The target was a bacterial STAS domain-containing protein.

Target sequence: MPVTSTVSANGKDITIKITGRFDFAVQNEFRDCYHGIDPDDGASFTIDMNKASYMDSSALGMLLMMREHLGGNSANITISNSSADISNILTVANFQSLFKIA

Starting nanobody, numbered sequentially along the chain: QVQLQESGGGLVQPGSSLRLSCAASGFTFDWYNMHWVRQAPGKGPEWVSIILANGSAFNYATSVKGRFSISRDNPSKTLYLQMNSLRPEDSAVYYCARARRKGSSDDDDPDYDYRGQGTQVTVSS

Folding the sequences together gives this model.
């Protein structure tokens, strides 16, 4: 299960967990975790990279599409537990200006 | 007019399984997270489970985790609760409930705005 998600009891805190490769092969699974969630519901999203072993430029595009769907500048998305390699990719792409990095 | 109709309850022995259904109408079902809530005689309501509007994530009360499974079928506007390994303490009226989409300014407001009439589950030997 390369992409899974969980939600808090009140529905406001959603965590998407990436296991293994975060690339174009999981596009549909990743999109299904946030597509159809109304950005006005005020939910926060955490993308948990603890078990992610790889990320490429297609995954960066997938993150940007998620952000746009959830309201752009008003989207509340945190990327957490990145490996050193993934964290470097995010930093080089200046994703700390678009997402909370934890 | 919002309607939620639960079904599938019954009288069963401990260790049995039941599958509850909740038919929804009168609103756009896939816009709303959904809950299951239960109420035993003489007790207050107890939250059981939540599932997100798109079905991508769910959560459970500790007392039912590992035994109960929530699901939804948005095309048929139906919410489900699969209950396995039933115990006498699971005996209650079970309600499906539609989650509020936006937070309430009143701390006493429940997390849902509508519920059905409920379906009785009785587990006894």
């Amino acid at each position: 299960m390369p992409v899974t998600s969980t939600v808090s009891a009140n529905g406001k805190d959603i965590t998407i967990k990436i296991t293994g490769r975060f690339d174009f092969a999981v596009q549909n699974e990743f999109r299904d975790c946030y597509h159809g969630i109304d950005p006005d519901d005020g939910a926060s999203f955490t993308i948990d990279m603890n078990k992610a072993s790889y990320m490429d430029s297609s995954a960066l595009g997938m993150l940007l599409m998620m952000r746009e769907h959830l309201g752009g500048n008003s989207a509340n998305i945190t990327i957490s537990n990145s490996s050193a390699d993934i964290s470097n990719i995010l930093t080089v792409a200046n994703f700390q200006s678009l997402f909370k990095i934890a | 007019q919002v309607q939620l109709q639960e079904s599938g309850g019954g009288l069963v022995q401990p260790g049995s399984s039941l599958r509850l259904s909740c038919a929804a109408s009168g609103f756009t079902f896939d816009w709303y997270n959904m809950h299951w809530v239960r109420q035993a005689p003489g007790k207050g309501p107890e939250w059981v489970s939540i599932i997100l509007a798109n079905g991508s994530a769910f959560n459970y009360a500790t007392s039912v985790k590992g035994r109960f499974s929530i699901s939804r079928d948005n095309p048929s506007k139906t919410l489900y609760l699969q209950m396995n390994s039933l115990r006498p303490e699971d005996s209650a009226v079970y309600y499906c409930a539609r989650a509020r989409r936006k937070g309430s300014s009143d701390d006493d407001d429940p997390d849902y705005d509508y519920r059905g009439q409920g379906t009785q589950v009785t587990v006894s030997s």

All structures and binding effects here were computed, and would need experiments to confirm them.

In round 1, the binder edited by N59W and K102R was predicted to bind far less strongly than the starting design, which remained the baseline. Binder N59, in CDR2, had rested against target V7 and hydrogen-bonded to its backbone, while K102, in CDR3, had touched target D40. The variant could not be placed reliably. Tryptophan may have been too bulky to replace the asparagine's hydrogen bond, but the two mutations were not separated.

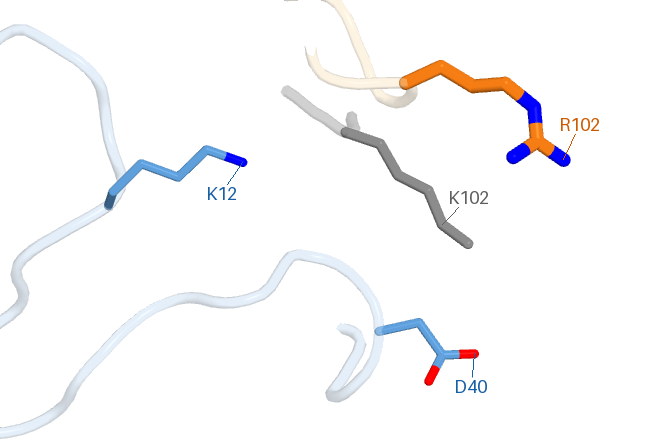
K102R on the baseline pose near target K12 and D40, with the old side chain gray, the new one orange and target residues blue. Throughout, dashed lines are the polar contacts of just the one model drawn; the description keeps to bonds found in a majority of the models.

Carrying I50E, the round 2 binder was greatly impaired in predicted binding relative to the baseline. Binder I50, in CDR2, had packed against target A9, and no dependable pose emerged with glutamate. An alanine methyl group offers a carboxylate nothing in exchange for lost water, so burying that charge was probably costly.

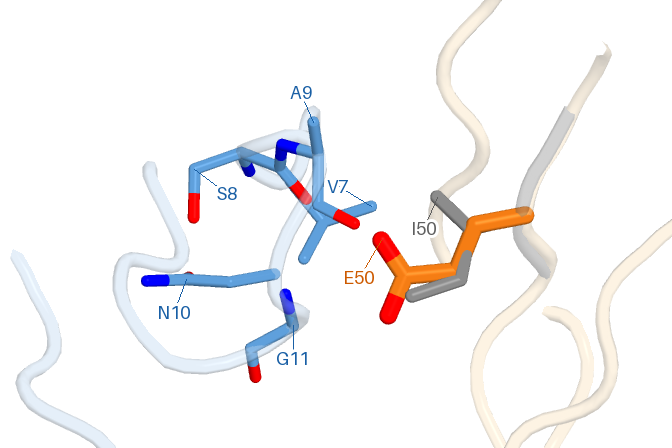
I50E on the baseline pose, beside target residues V7 to G11.

Under the L52E and R101L variant of round 3, the modelled interaction was strongly disfavoured. Binder L52, in CDR2, had sat on a hydrophobic patch of target V7, I14 and I37, and R101, in CDR3, had formed salt bridges with target D38 and D41. The new pose was uncertain. Placing a charge on the nonpolar patch and removing one from beside the acidic pair could each have contributed.

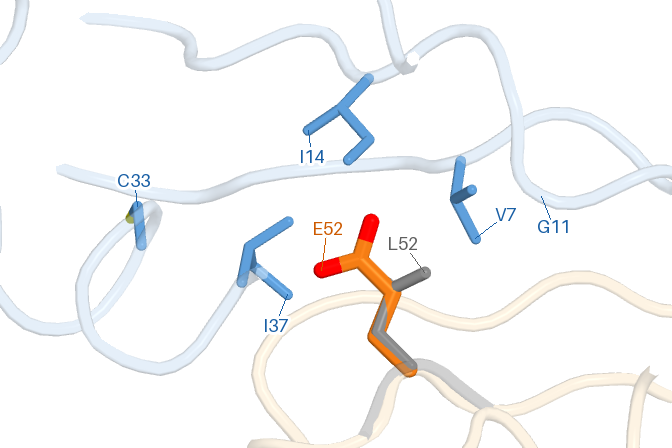
L52E on the baseline pose, among target V7, G11, I14, C33 and I37.

Round 4 tried S56G with R101G, and the computed call was worse. Binder S56, in CDR2, had hydrogen-bonded through its backbone to target S5, and had both touched target C33 and bonded to its backbone. Glycines removed the serine hydroxyl and the arginine's charge, and may have loosened both loops, although no trustworthy pose was available to show this.

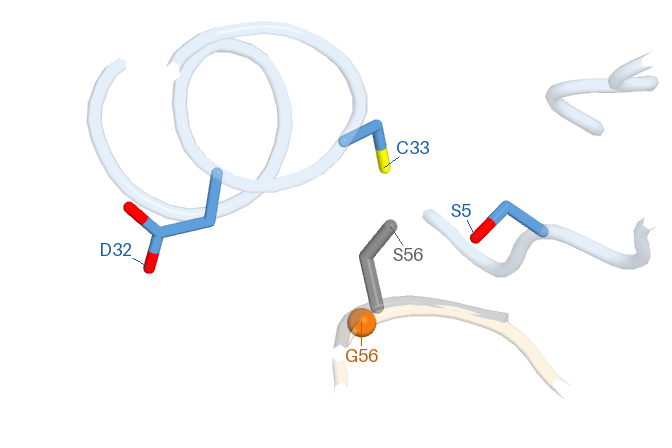
S56G beside target S5, D32 and C33.

In round 5, the R101D change hurt predicted binding. It put a short, negative side chain where the binder's arginine had paired with target D38 and D41. The complex was not modelled with confidence, but the loss suggested that the positive charge was useful here, in keeping with the leucine and glycine variants.

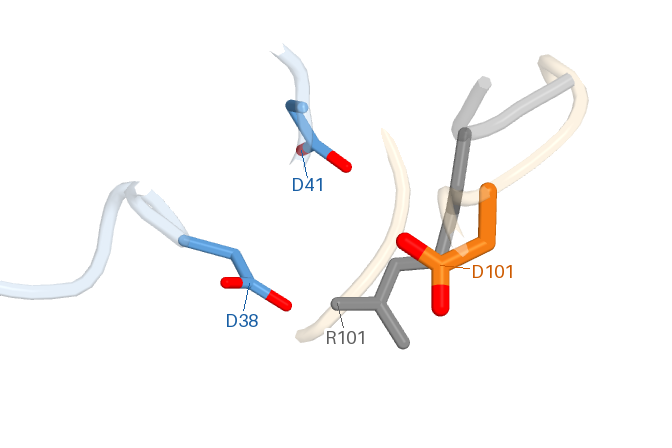
R101D on the baseline pose, near target D38 and D41.

Edited by S56W and N59M in round 6, the binder was expected to bind less strongly. Both original residues were small and polar, and had hydrogen-bonded to the target backbone, S56 at C33 and N59 at V7. Larger, more hydrophobic side chains plausibly suited those sites poorly, though the pose was unresolved and neither mutation could be singled out.

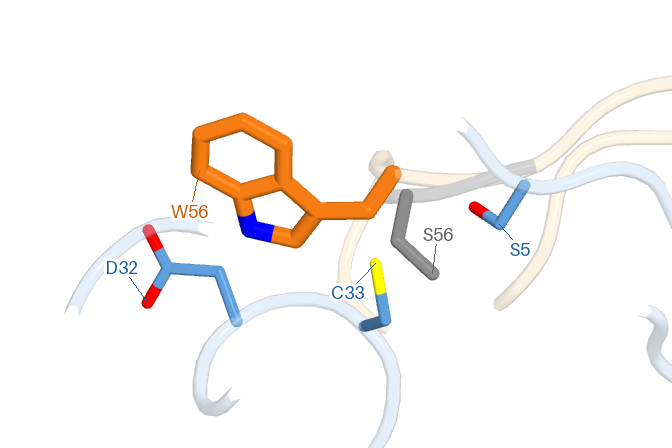
S56W beside target S5, D32 and C33.

With F58L in round 7, the binder was impaired in modelled binding compared with the baseline. Binder F58, in CDR2, had only grazed target V7, and the leucine variant had no reliable placement. So faint a contact did not explain the loss.

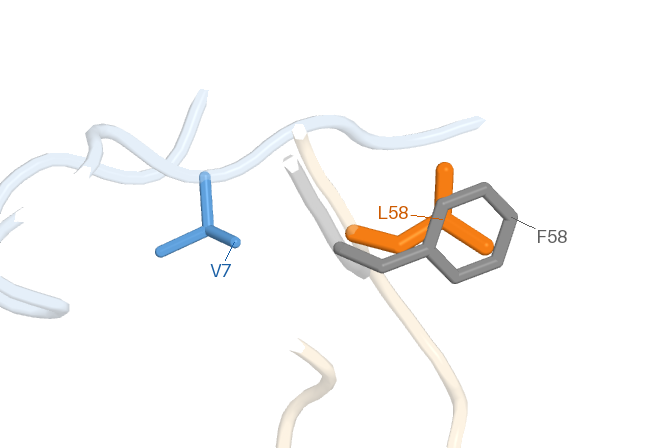
F58L next to target V7.

Under W31E and N54R in round 8, the predicted interaction was essentially unaffected. Binder position 31, in CDR1, made no lasting target contact as either residue. In CDR2, N54 had hydrogen-bonded to the backbone of target D32 and H35 and leaned on target I37, whereas R54 lay against target G36. Binder D107 also gained a backbone hydrogen bond to target N10. The gains may have offset the losses, and the starting design stayed as the baseline.

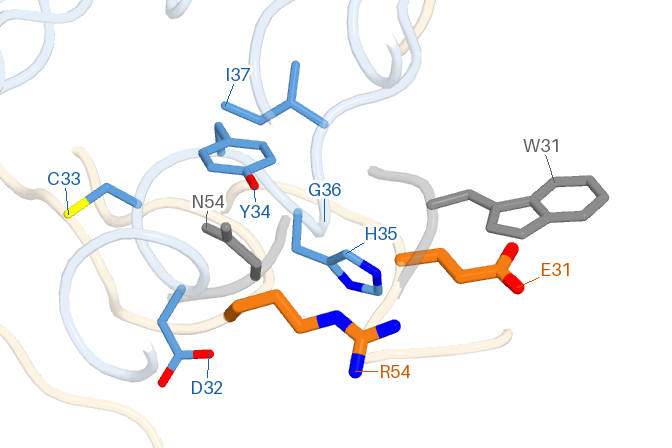
N54R and W31E, with target residues D32 to I37.

For L52F in round 9, the computed call was far worse. Phenylalanine kept the hydrophobic character of the binder leucine that had met target V7, I14 and I37, yet it yielded no convincing pose. The patch therefore seemed to select for shape as well, accepting a branched aliphatic side chain more readily than a larger, flat ring.

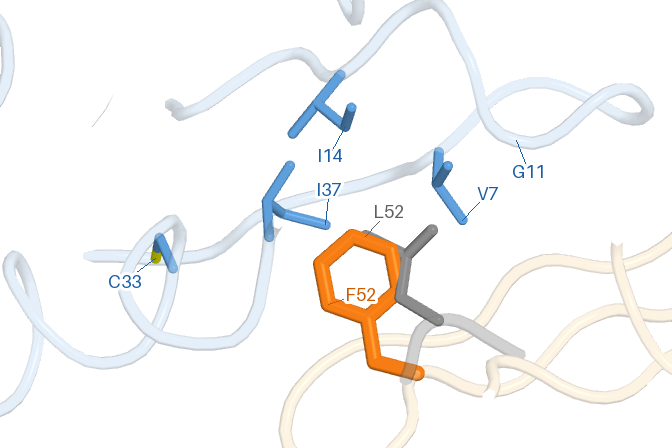
L52F among target V7, G11, I14, C33 and I37.

In round 10, the A57M and K102Y changes badly hurt predicted binding. Binder A57, in CDR2, had lain along the target strand at S5, T6 and V7, and K102 had touched target D40. Methionine may have crowded a space suited to a methyl group, but the pose was uncertain and the tyrosine could equally have been responsible.

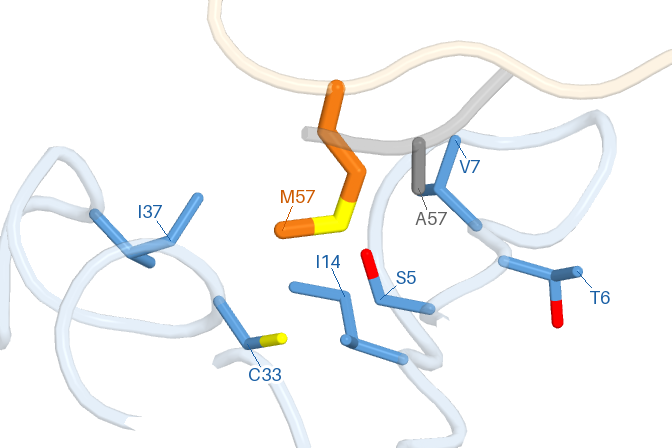
A57M near target S5, T6, V7, I14, C33 and I37.

Edited by K102G in round 11, the binder was predicted to bind more strongly. In place of the lysine's contact with target D40, G102 made backbone hydrogen bonds to target K12 and D41, although binder R101 lost its salt bridge to D41. Glycine has no side chain and can adopt backbone angles that are difficult for other residues, which probably let the CDR3 main chain reach the target. This variant became the baseline.

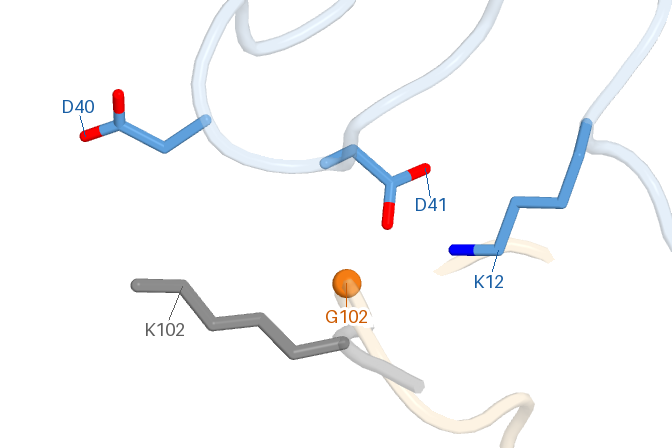
K102G near target K12, D40 and D41.

Carrying N59F and G102Y, the round 12 binder was severely impaired in computed binding against this new baseline. Phenylalanine had no polar group to replace binder N59's hydrogen bond to target V7, and tyrosine added bulk where the binder backbone had reached target K12 and D41. Either could have spoiled the fit, and no secure pose was found.

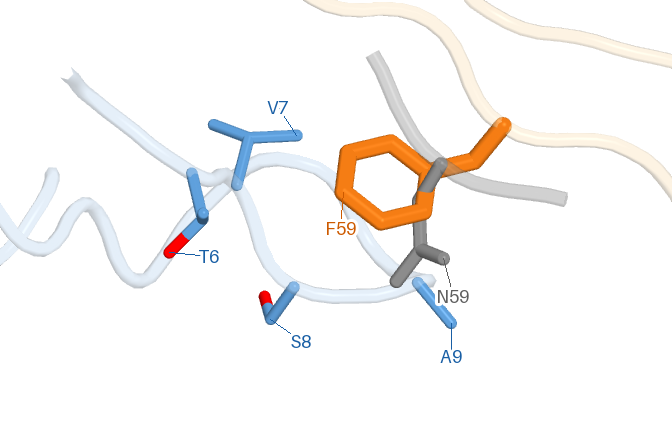
N59F beside target T6, V7, S8 and A9.

Under N59H and G102P in round 13, the modelled interaction was heavily disfavoured, and the binder's placement was unclear. Histidine can hydrogen-bond, but perhaps not with the geometry that N59 had offered target V7. Proline lacks a backbone NH and restricts the chain, so it may have disrupted the bonds from G102 to target K12 and D41.

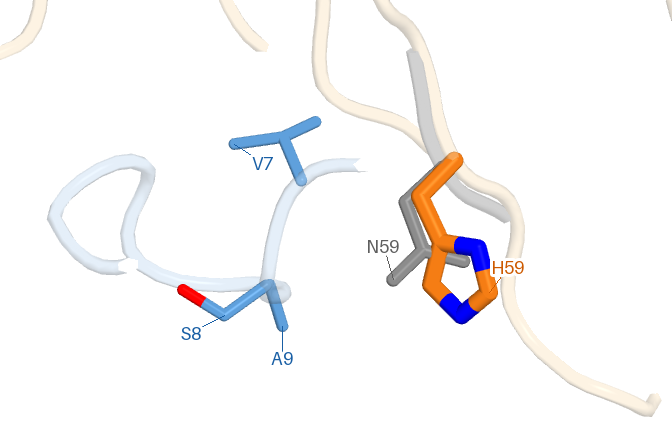
N59H on the baseline pose, beside target V7, S8 and A9.

Round 14 paired F58T with P110V, and the computed call was better. Binder T58 only brushed target V7, as the phenylalanine had. In CDR3, P110 had made no consistent contact, whereas V110 packed against target A9, the residue also met by binder W47 and I50. Extra nonpolar cover for that alanine was a plausible cause, though the threonine might also have helped. Both mutations joined the baseline.

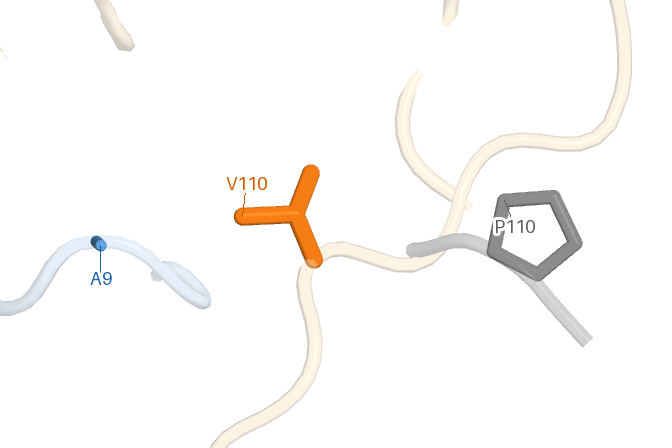
P110V next to target A9, with the earlier binder laid onto the variant's pose.

In round 15, the S56T and G102S changes sharply hurt predicted binding. Binder T56 kept the backbone hydrogen bond to target S5 and added contact with target D32, but S102 lost the bonds to target K12 and D41 and scarcely reached K12. Packing also disappeared between binder N54 and target I37, and between binder V110 and target A9. Together, two small additions of bulk appeared to have shifted the wider interface.

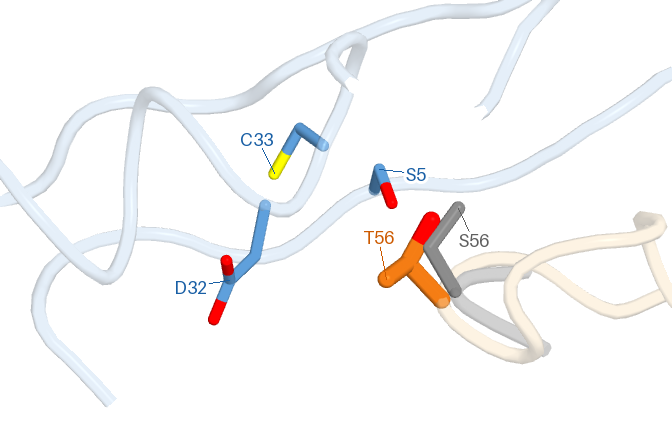
S56T beside target S5, D32 and C33.

Edited by H35D and D109S in round 16, the binder was expected to bind far less strongly. Its own H35, in CDR1, had made only marginal contact with target A9, as had D109, in CDR3, with target N10. The variant gave no reliable pose, and these light contacts did not account for so large a drop.

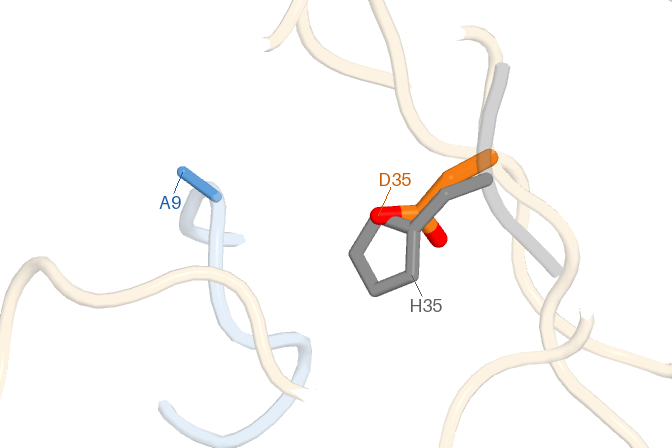
Binder mutation H35D near target A9.

Carrying W31K and D107P, the round 17 binder was improved in predicted binding over the baseline. Binder W31 had made no steady contact, while K31 lightly touched target D38 and D41. In CDR3, P107 gave up the aspartate's backbone hydrogen bond to target N10 and skimmed target A9, N10 and D13, and the backbone of binder D106 took over bonding to N10. Binder R101 regained its salt bridge with target D41, while G102 lost its bond to target K12. Adding a positive charge and removing a negative one may have suited this acidic surface, and proline may have steadied the loop. Neither mutation was tested alone, and both entered the baseline.

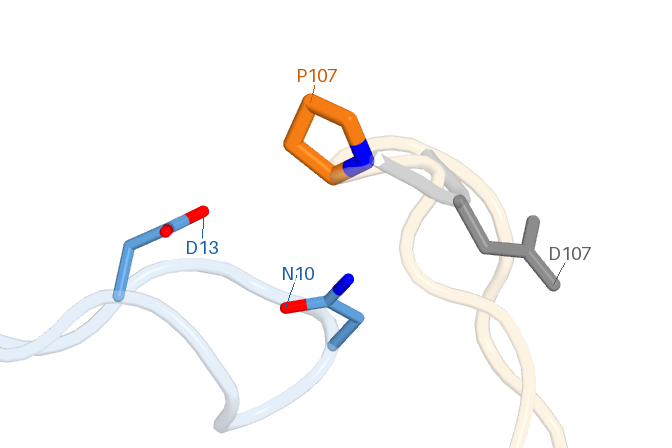
D107P near target N10 and D13, with the earlier binder laid onto the variant's pose.

Under I50V and L52W in round 18, the modelled interaction was strongly disfavoured, and the baseline was kept. Valine shortened the binder side chain that had met target A9, and tryptophan greatly enlarged the one facing target V7, I14 and I37. Crowding at position 52 would agree with the L52F result, but there was no dependable pose, and a cost from I50V could not be excluded.

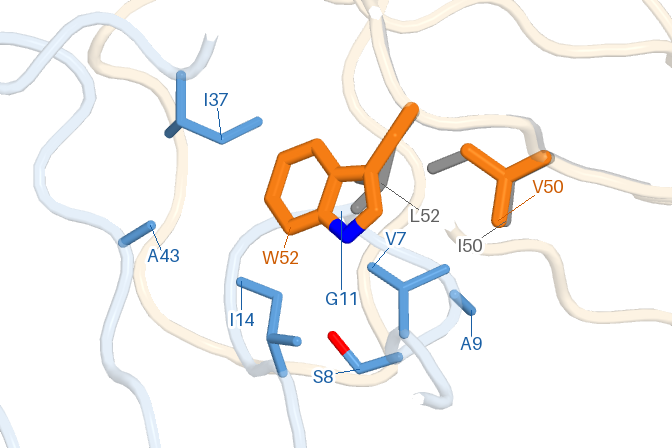
L52W and I50V among target V7, S8, A9, G11, I14, I37 and A43.

The best design overall was that of round 17, which carried W31K, F58T, K102G, D107P and P110V. It was predicted to bind far better than the start, with a confidently modelled interface.

Final sequence: QVQLQESGGGLVQPGSSLRLSCAASGFTFDKYNMHWVRQAPGKGPEWVSIILANGSATNYATSVKGRFSISRDNPSKTLYLQMNSLRPEDSAVYYCARARRGGSSDPDDVDYDYRGQGTQVTVSS

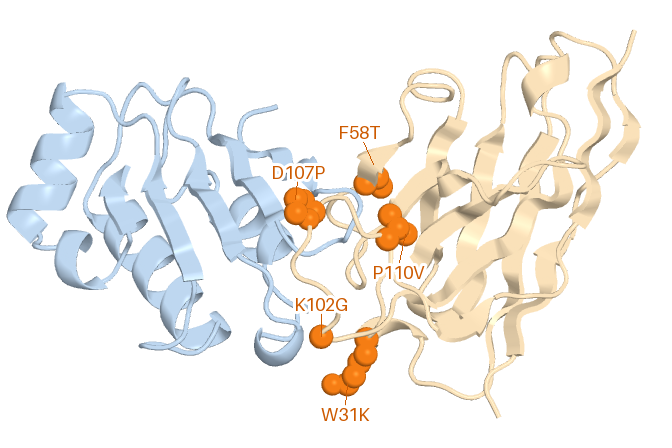
The whole final complex, with the target pale blue, the binder pale orange and side chains that differ from the start as orange spheres.

Taken together, the predictions favoured a CDR2 of compact, closely fitting side chains. On the nonpolar side, this meant leucine at binder position 52 against target V7, I14 and I37, and alanine at 57 along the target strand from S5 to V7. Binder I50 covered target A9, together with framework W47 and V110 from CDR3. The small polar residues N54, S56 and N59 supplied hydrogen bonds to the target backbone. Of these three, only position 54 was changed without a predicted loss, although all were varied only alongside other mutations.

In CDR3, the predictions favoured arginine at 101 facing target D38 and D41, glycine at 102, and a main chain able to hydrogen-bond to target N10. Binder T58 with V110, and K31 with P107, were supported as pairs. The clearest things to avoid were acidic residues at binder positions 50 and 101, an aromatic ring at 52 and, for reasons the contacts left open, leucine at 58. Paired mutations also argued against a charge at 52, larger side chains at 56, 57 or 59, replacing the glycine at 102, and combining H35D with D109S.